# A minibinder for a toxin-antitoxin translational repressor

The target was the cytotoxic translational repressor of a toxin-antitoxin stability system from Pseudomonadota, or possibly one domain of that protein.

Target sequence: MNLIIRALDVSSDRFKKALGKLPEGIKAQAKQALKDLLKHPQPGYLKLEKLKGYKRPDIYTIHFTGNNSHKISFEMSSDKAIMRNVGTHKLIDRNP

The binder was a helical miniprotein of 88 residues.

Starting sequence: MDLEEQYFAILREIEESGIPEEEIQETMINNAKDAYRTIKKLEKEHKKEKAAENKKKAAELKDSVEELQAVLQFEIDLLRDILQELMQ

The site on the target had two parts. One ran from R6 to S11 through a short strand, with K80 on another strand nearby. The other was a helical surface where L19, A30, L34 and L38 lay among the lysines K16, K17, K21, K27, K31 and K35.

In the starting binder, loop residue Q25 and helix 2 residues T27, M28 and N31 met the strand region, while helix 3 lay mainly against the helical surface. Each mutant was made from the running best and compared with it. All structures and effects on binding were computed predictions, plausible but never measured. Below, residues belong to the binder unless they are marked as the target's.

## The amino terminus

On this prediction, D2T made binding stronger. Position 2 lay in a loop, and neither aspartate nor threonine kept any lasting contact with the target, so the contacts did not explain the gain. D2T was carried forward in the running best.

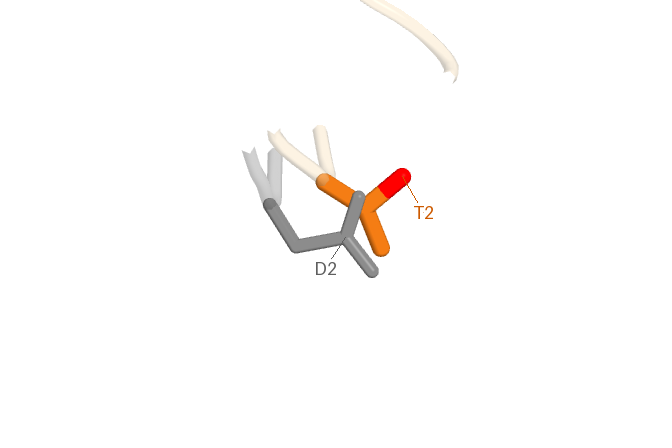
D2T is shown with the old side chain in gray and the new one in orange; target residues, blue in the close-ups, are too distant to appear here. In every panel, a dashed line is a polar contact in that particular model; the description keeps to bonds found in a majority of the models.

## Helix 3 and the surface around target L34

D81E probably impaired binding and was not kept. In the running best, D81 on helix 3 formed a salt bridge with target K31, whereas glutamate paired with target K35. The charge was the same, but the side chain was one methylene longer and had changed partners. The shorter link to target K31 may have suited the position of the helix better.

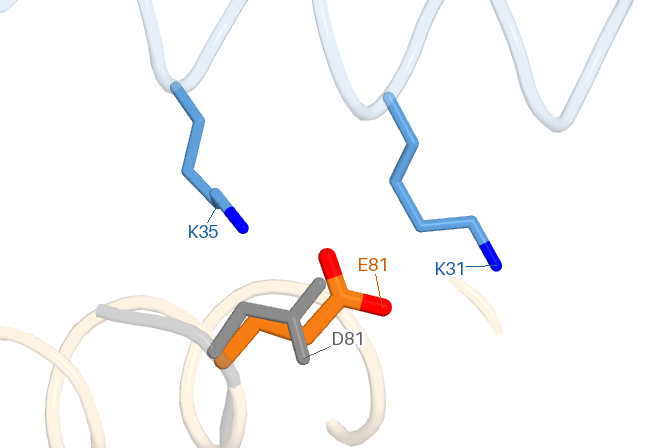
D81E is shown with target K31 and K35.

For I82E, the predicted binding was greatly weakened relative to the running best. I82 on helix 3 had rested against target L38, and the mutant could not be placed reliably on the target. Isoleucine and leucine make a natural hydrophobic pair, and a carboxylate, which is costly to remove from water, was probably a poor substitute there.

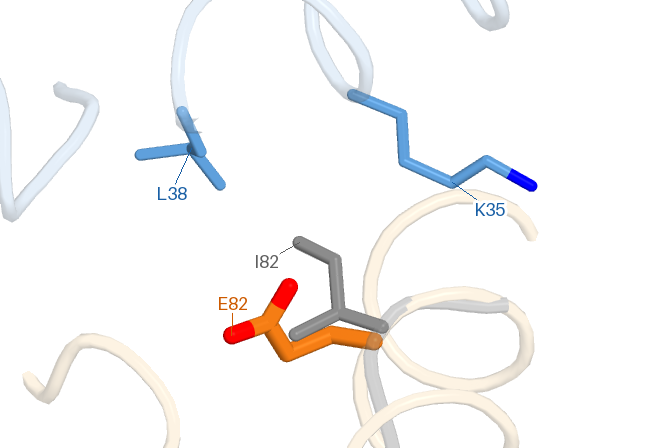
I82E is overlaid on the earlier design's pose, with target K35 and L38.

The E75K mutant was set against the running best, and its computed binding was far inferior. E75 on helix 3 had lain against target V10, but with lysine no convincing complex emerged. E75 had no salt bridge to lose, so the cause may have been the longer side chain or the arrival of a positive charge beside a lysine-rich site.

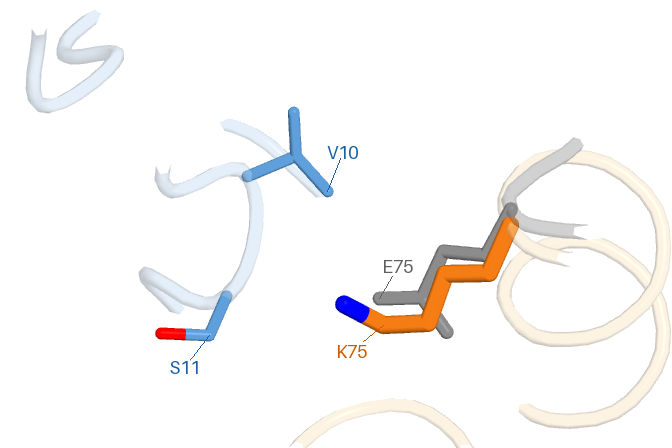
E75K is overlaid on the earlier design's pose, with target V10 and S11.

A70G+F74Q+D77N was expected to weaken the complex severely. Along helix 3, A70 had grazed target K27, F74 had nestled among target L19, K31 and L34, and D77 had just reached target K31. The mutant had no well-defined binding position. Glycine can loosen a helix, glutamine lacks the broad nonpolar face of phenylalanine, and asparagine removes a charge. Any of these could have contributed, and this mutant did not separate them.

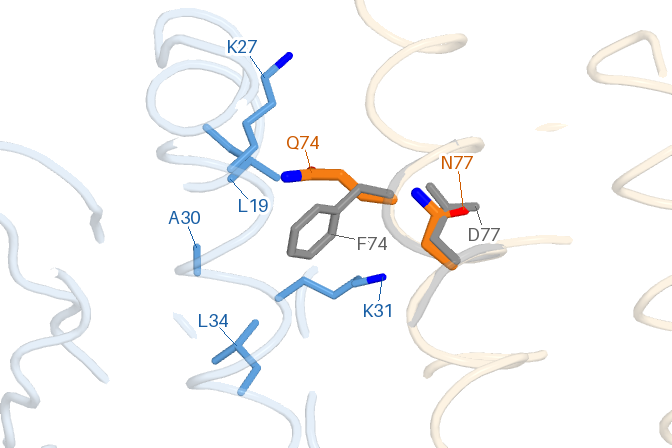
F74Q and D77N are overlaid on the earlier design's pose, with target L19, K27, A30, K31 and L34.

As modelled, Q84E made binding weaker. Neither side chain at this helix 3 position held a contact with the target, although D81 came to lean on target K35 in the mutant. These contacts gave no clear reason for the loss. Extra negative charge was evidently not an automatic benefit, even against so many lysines.

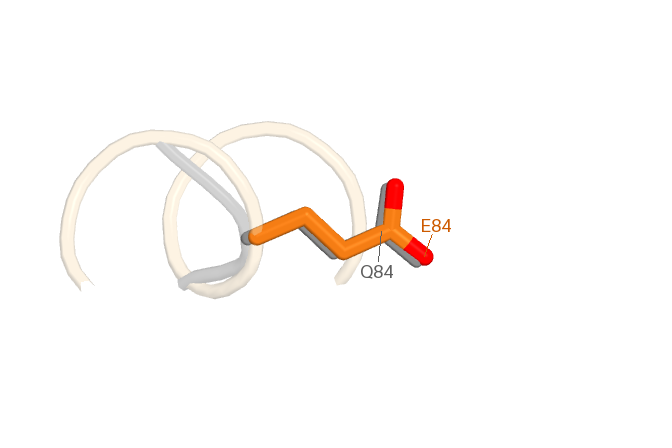
Q84E is shown, with no target residue near enough to be drawn.

## Helix 3 and the flanking target lysines

E67H probably impaired binding. E67 had made only glancing contact with target K16 and K17, and histidine settled against target K16. The closer contact did not pay off, perhaps because a polar, mostly neutral ring gave up the attraction to the lysines without fitting well enough to compensate.

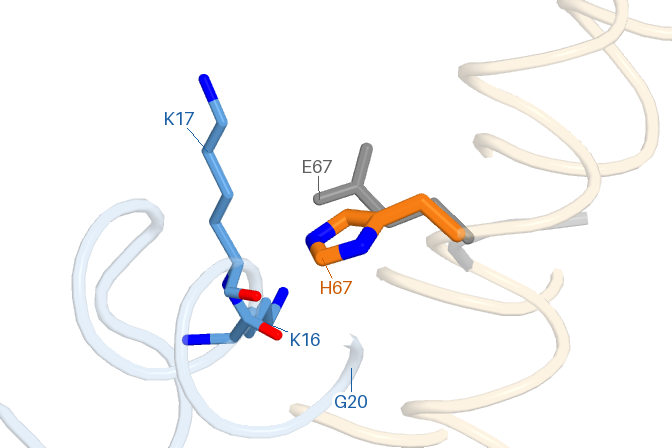
E67H is shown with target K16, K17 and G20.

For D77N alone, the prediction was much weaker binding than that of the running best. D77 had only brushed target K31, yet with an amide of nearly the same shape the binder could no longer be positioned with confidence. This suggested that the charge mattered, possibly through longer-range attraction to the lysines. It also meant that the failure of A70G+F74Q+D77N could not be taken as proof that F74 was essential.

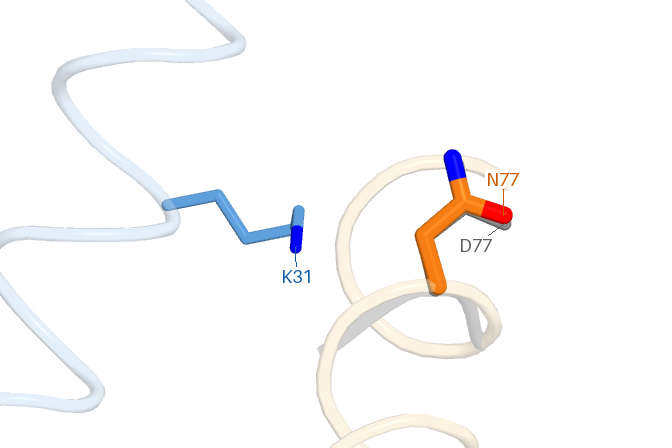
D77N is shown with target K31.

When the E67V mutant was compared with the running best, its predicted binding was far superior. Valine packed against target K21, replacing the faint contacts of glutamate with target K16 and K17. Elsewhere, A70 gained a contact with target G20, and N31 with target V10.

A lysine offers a hydrocarbon stem as well as a charged tip. A compact nonpolar residue may have used that stem and let the helix sit closer, in a way that neither glutamate nor histidine allowed. E67V joined D2T in the running best.

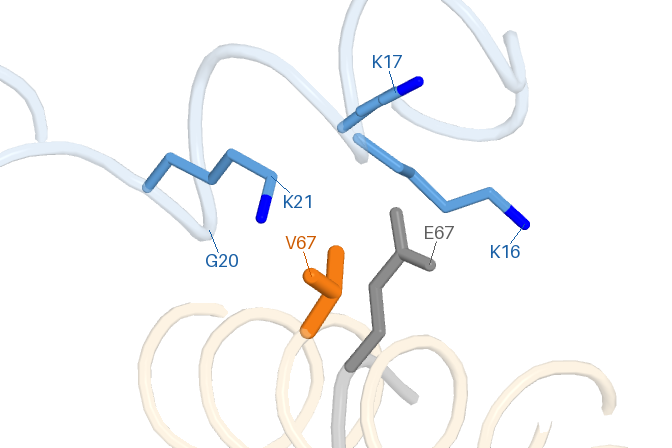
E67V is shown with target K16, K17, G20 and K21.

## Contacts across the strand and the helical surface

T27Y+V67F+L78S was expected to weaken the complex greatly. T27 on helix 2 had touched target D9 and K80 and hydrogen-bonded to the latter. On helix 3, V67 had met target K21, and L78 had fitted among target K31, L34 and K35. No dependable bound arrangement was found for the mutant. The two aromatic rings may have crowded places suited to small residues, and serine may have left a hydrophobic gap, but no single edit could be blamed.

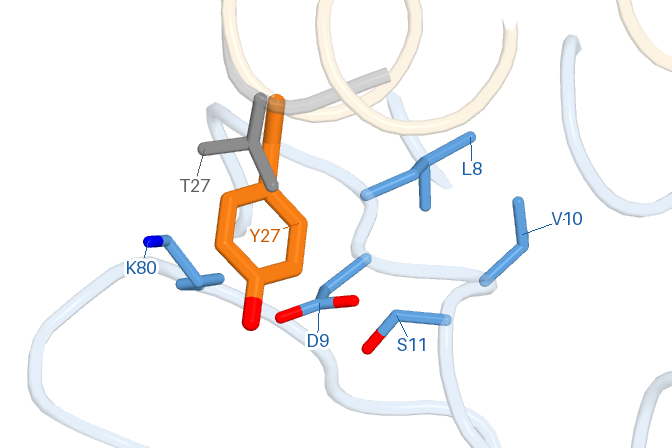
T27Y is overlaid on the earlier design's pose, with target L8, D9, V10, S11 and K80.

On this prediction, D77T+L78A+E85A made binding much weaker, and the placement of the binder became uncertain. The edits removed the acid near target K31, shortened the leucine that lay on target K31, L34 and K35, and took away the glutamate that formed a salt bridge with target K35. Given the result for D77N, losing D77 might have been enough, so the separate worth of L78 and E85 stayed unresolved.

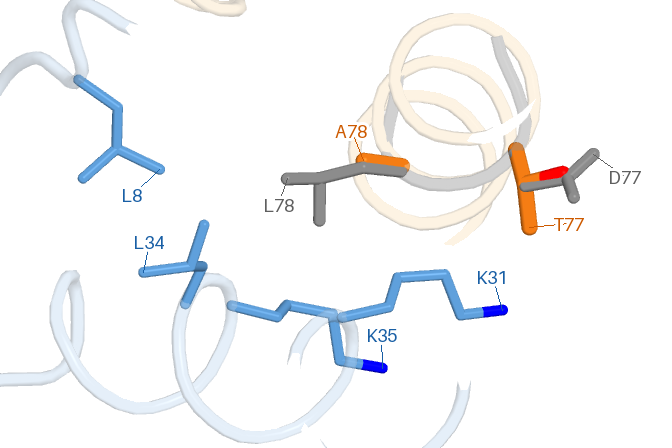
L78A and D77T are overlaid on the earlier design's pose, with target L8, K31, L34 and K35.

## Helix 2 and the region of target V10 and K16

A35I probably impaired binding, and the running best stayed as it was. A35 on helix 2 had no persistent partner on the target, while the larger isoleucine reached target K16. However, L68 lost its contact with that same lysine, T27 stopped packing against target K80, and N31 lost its hydrogen bond to the backbone of target V10. The added bulk seemed to make its own contact at the expense of the surrounding fit.

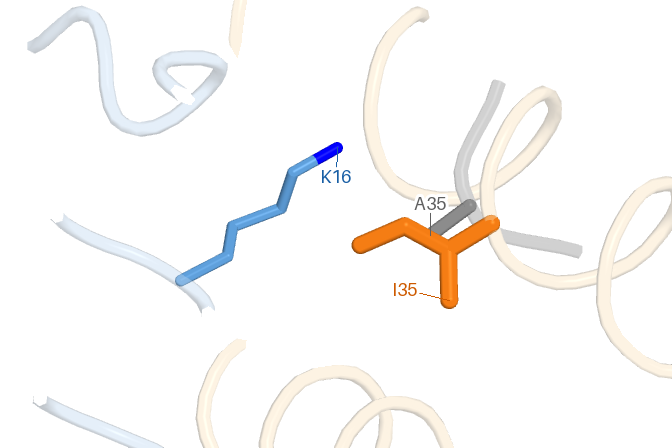
A35I is shown with target K16.

For N31D, the computed binding was essentially unchanged. N31 had hydrogen-bonded to the backbone of target V10 and lain against target V10 and S11. Aspartate kept the contact with target S11 and formed a salt bridge with target K16. Meanwhile, packing was lost between Q25 and target L38, T27 and target K80, and V67 and target K21. Gains and losses apparently cancelled, and the edit was not retained.

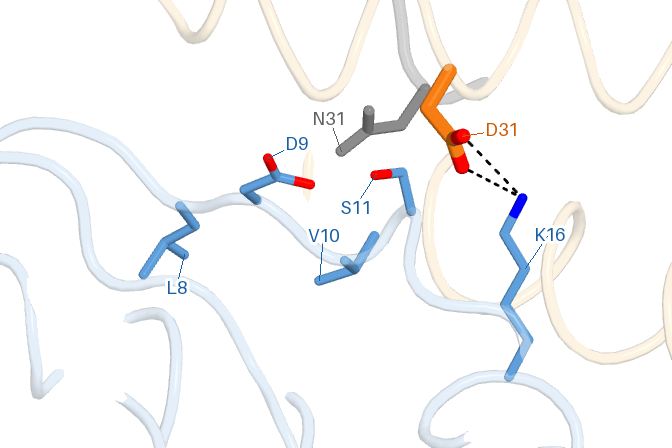
N31D is shown with target L8, D9, V10, S11 and K16.

Set against the running best, M28L+A35I+E75V was superior in predicted binding. On helix 2, L28 lay against target V10 where methionine had met target L8, and I35 again reached target K16. On helix 3, V75 only skimmed target V10, against which glutamate had packed. V67 gained a contact with target K17 and V71 with target L19, while Q25 lost one with target A7 and N31 with target S11.

Since A35I alone had been unfavorable, the gain depended on one or both of its companions. Leucine and valine may have made a more compact, nonpolar setting for target V10 that accommodated the isoleucine. The result also suggested that E75K had suffered more from gaining lysine than from losing glutamate. All three edits were carried forward.

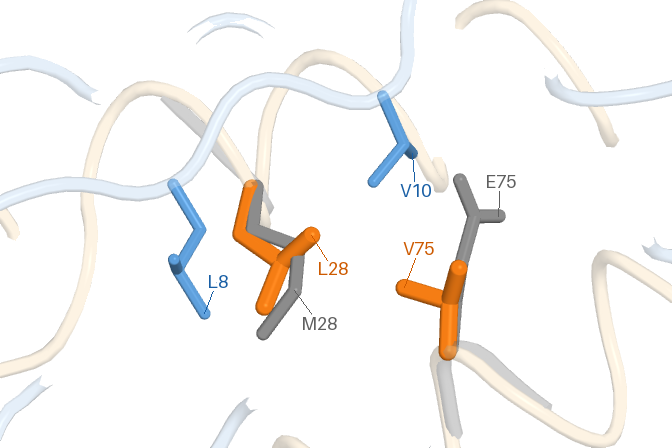
M28L and E75V are shown with target L8 and V10.

## The polar rim

Q25N was expected to leave the strength of the complex about the same. Q25 had hydrogen-bonded to the backbone of target R6 and L8 and touched target L38. The shorter asparagine kept the bond to target L8 and rested on target A7. T27 lost its hydrogen bond to target K80 but gained packing against target L8, and the backbone of L28 bonded to that of target L8. The loop seemed able to hold the strand with either amide, and Q25 was retained.

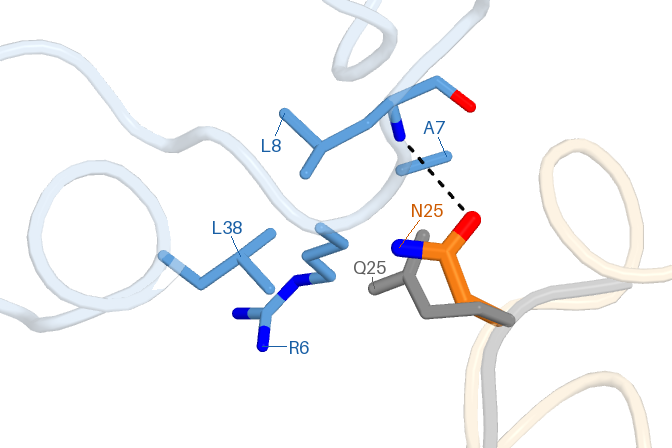
Q25N is shown with target R6, A7, L8 and L38.

As modelled, N31D+E53K+D63E made no appreciable difference to binding. D31 preserved the packing and backbone hydrogen bond with target V10 and added a contact with target S11, but it sat close to the like charge of target D9. Loop position 53 stayed clear of the target with either residue. On helix 3, E63 formed a salt bridge with target K21, which aspartate had scarcely reached. Attraction at one place may have offset repulsion at the other, and the edits were not kept.

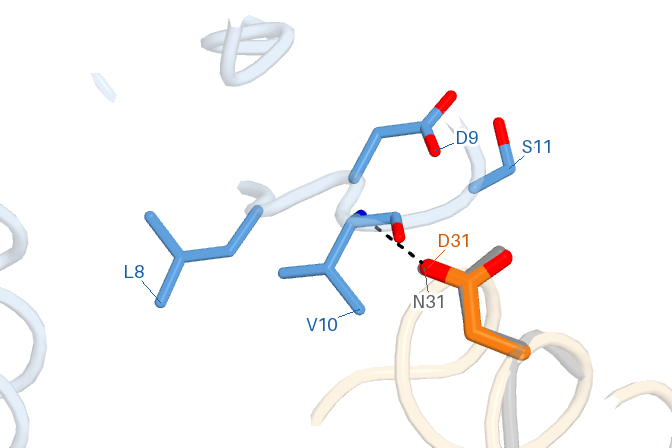
N31D is shown with target L8, D9, V10 and S11.

E85D probably made no real difference to binding. E85 on helix 3 had both packed against target K35 and formed a salt bridge with it, and aspartate kept only the salt bridge. Charge therefore seemed to matter more than length here, in contrast to position 81, where exchanging the acids had changed the partner. E85 stayed in place.

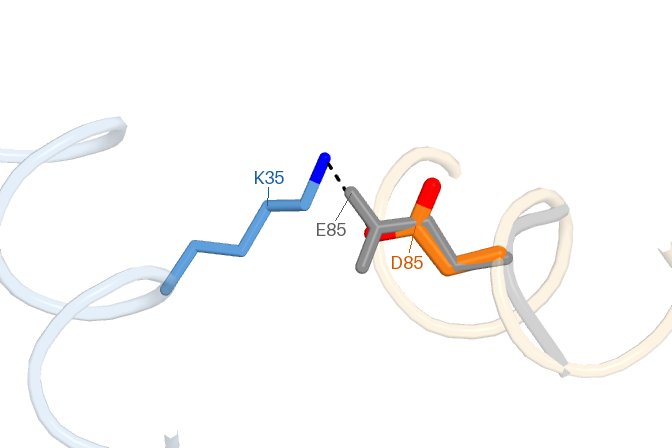
E85D is shown with target K35.

## The whole interface

The best design overall carried D2T+M28L+A35I+E67V+E75V. It was predicted to bind far better than the start, and its interface was modelled with confidence.

Final sequence: MTLEEQYFAILREIEESGIPEEEIQETLINNAKDIYRTIKKLEKEHKKEKAAENKKKAAELKDSVEVLQAVLQFVIDLLRDILQELMQ

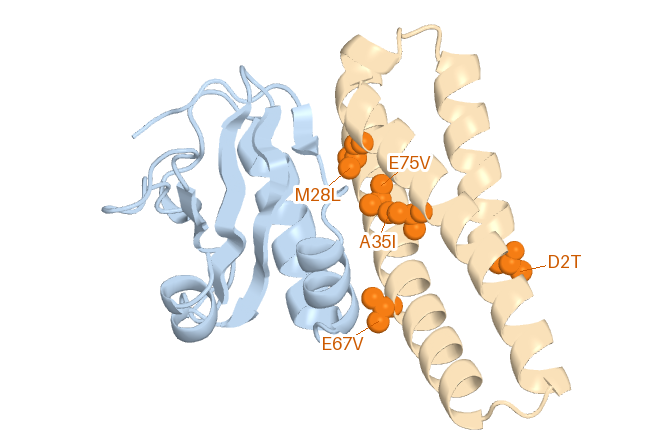
The final complex is shown with the target in pale blue, the binder in pale orange and the side chains that differ from the start as orange spheres.

The predictions favored a binder with a nonpolar face on helix 3. F74, L78 and I82 covered target L19, A30, L34 and L38 and the neighboring lysine stems, although only I82 was tested alone. A compact hydrophobic residue was preferred at position 67, where valine joined L68, A70 and V71 against the stretch from target K16 to K21. Acids were favored along the edge of this face: aspartate at 77 and 81 near target K31, and either acid at 85 for target K35.

Along the target strand, the favored design made hydrogen bonds through an amide at 25, threonine at 27 and asparagine at 31, where aspartate was also tolerated. The nonpolar residues L28, I35 and V75 were favored as a set around target V10 and K16.

The predictions argued against an acid at 82, lysine at 75, loss of the charge at 77, histidine at 67, glutamate at 81 or 84, and isoleucine at 35 on its own. They also disfavored the combinations that replaced F74 or L78 with small or polar residues. New salt bridges at the rim brought no net predicted gain, whereas the largest improvement came from fitting a small nonpolar side chain against a target lysine.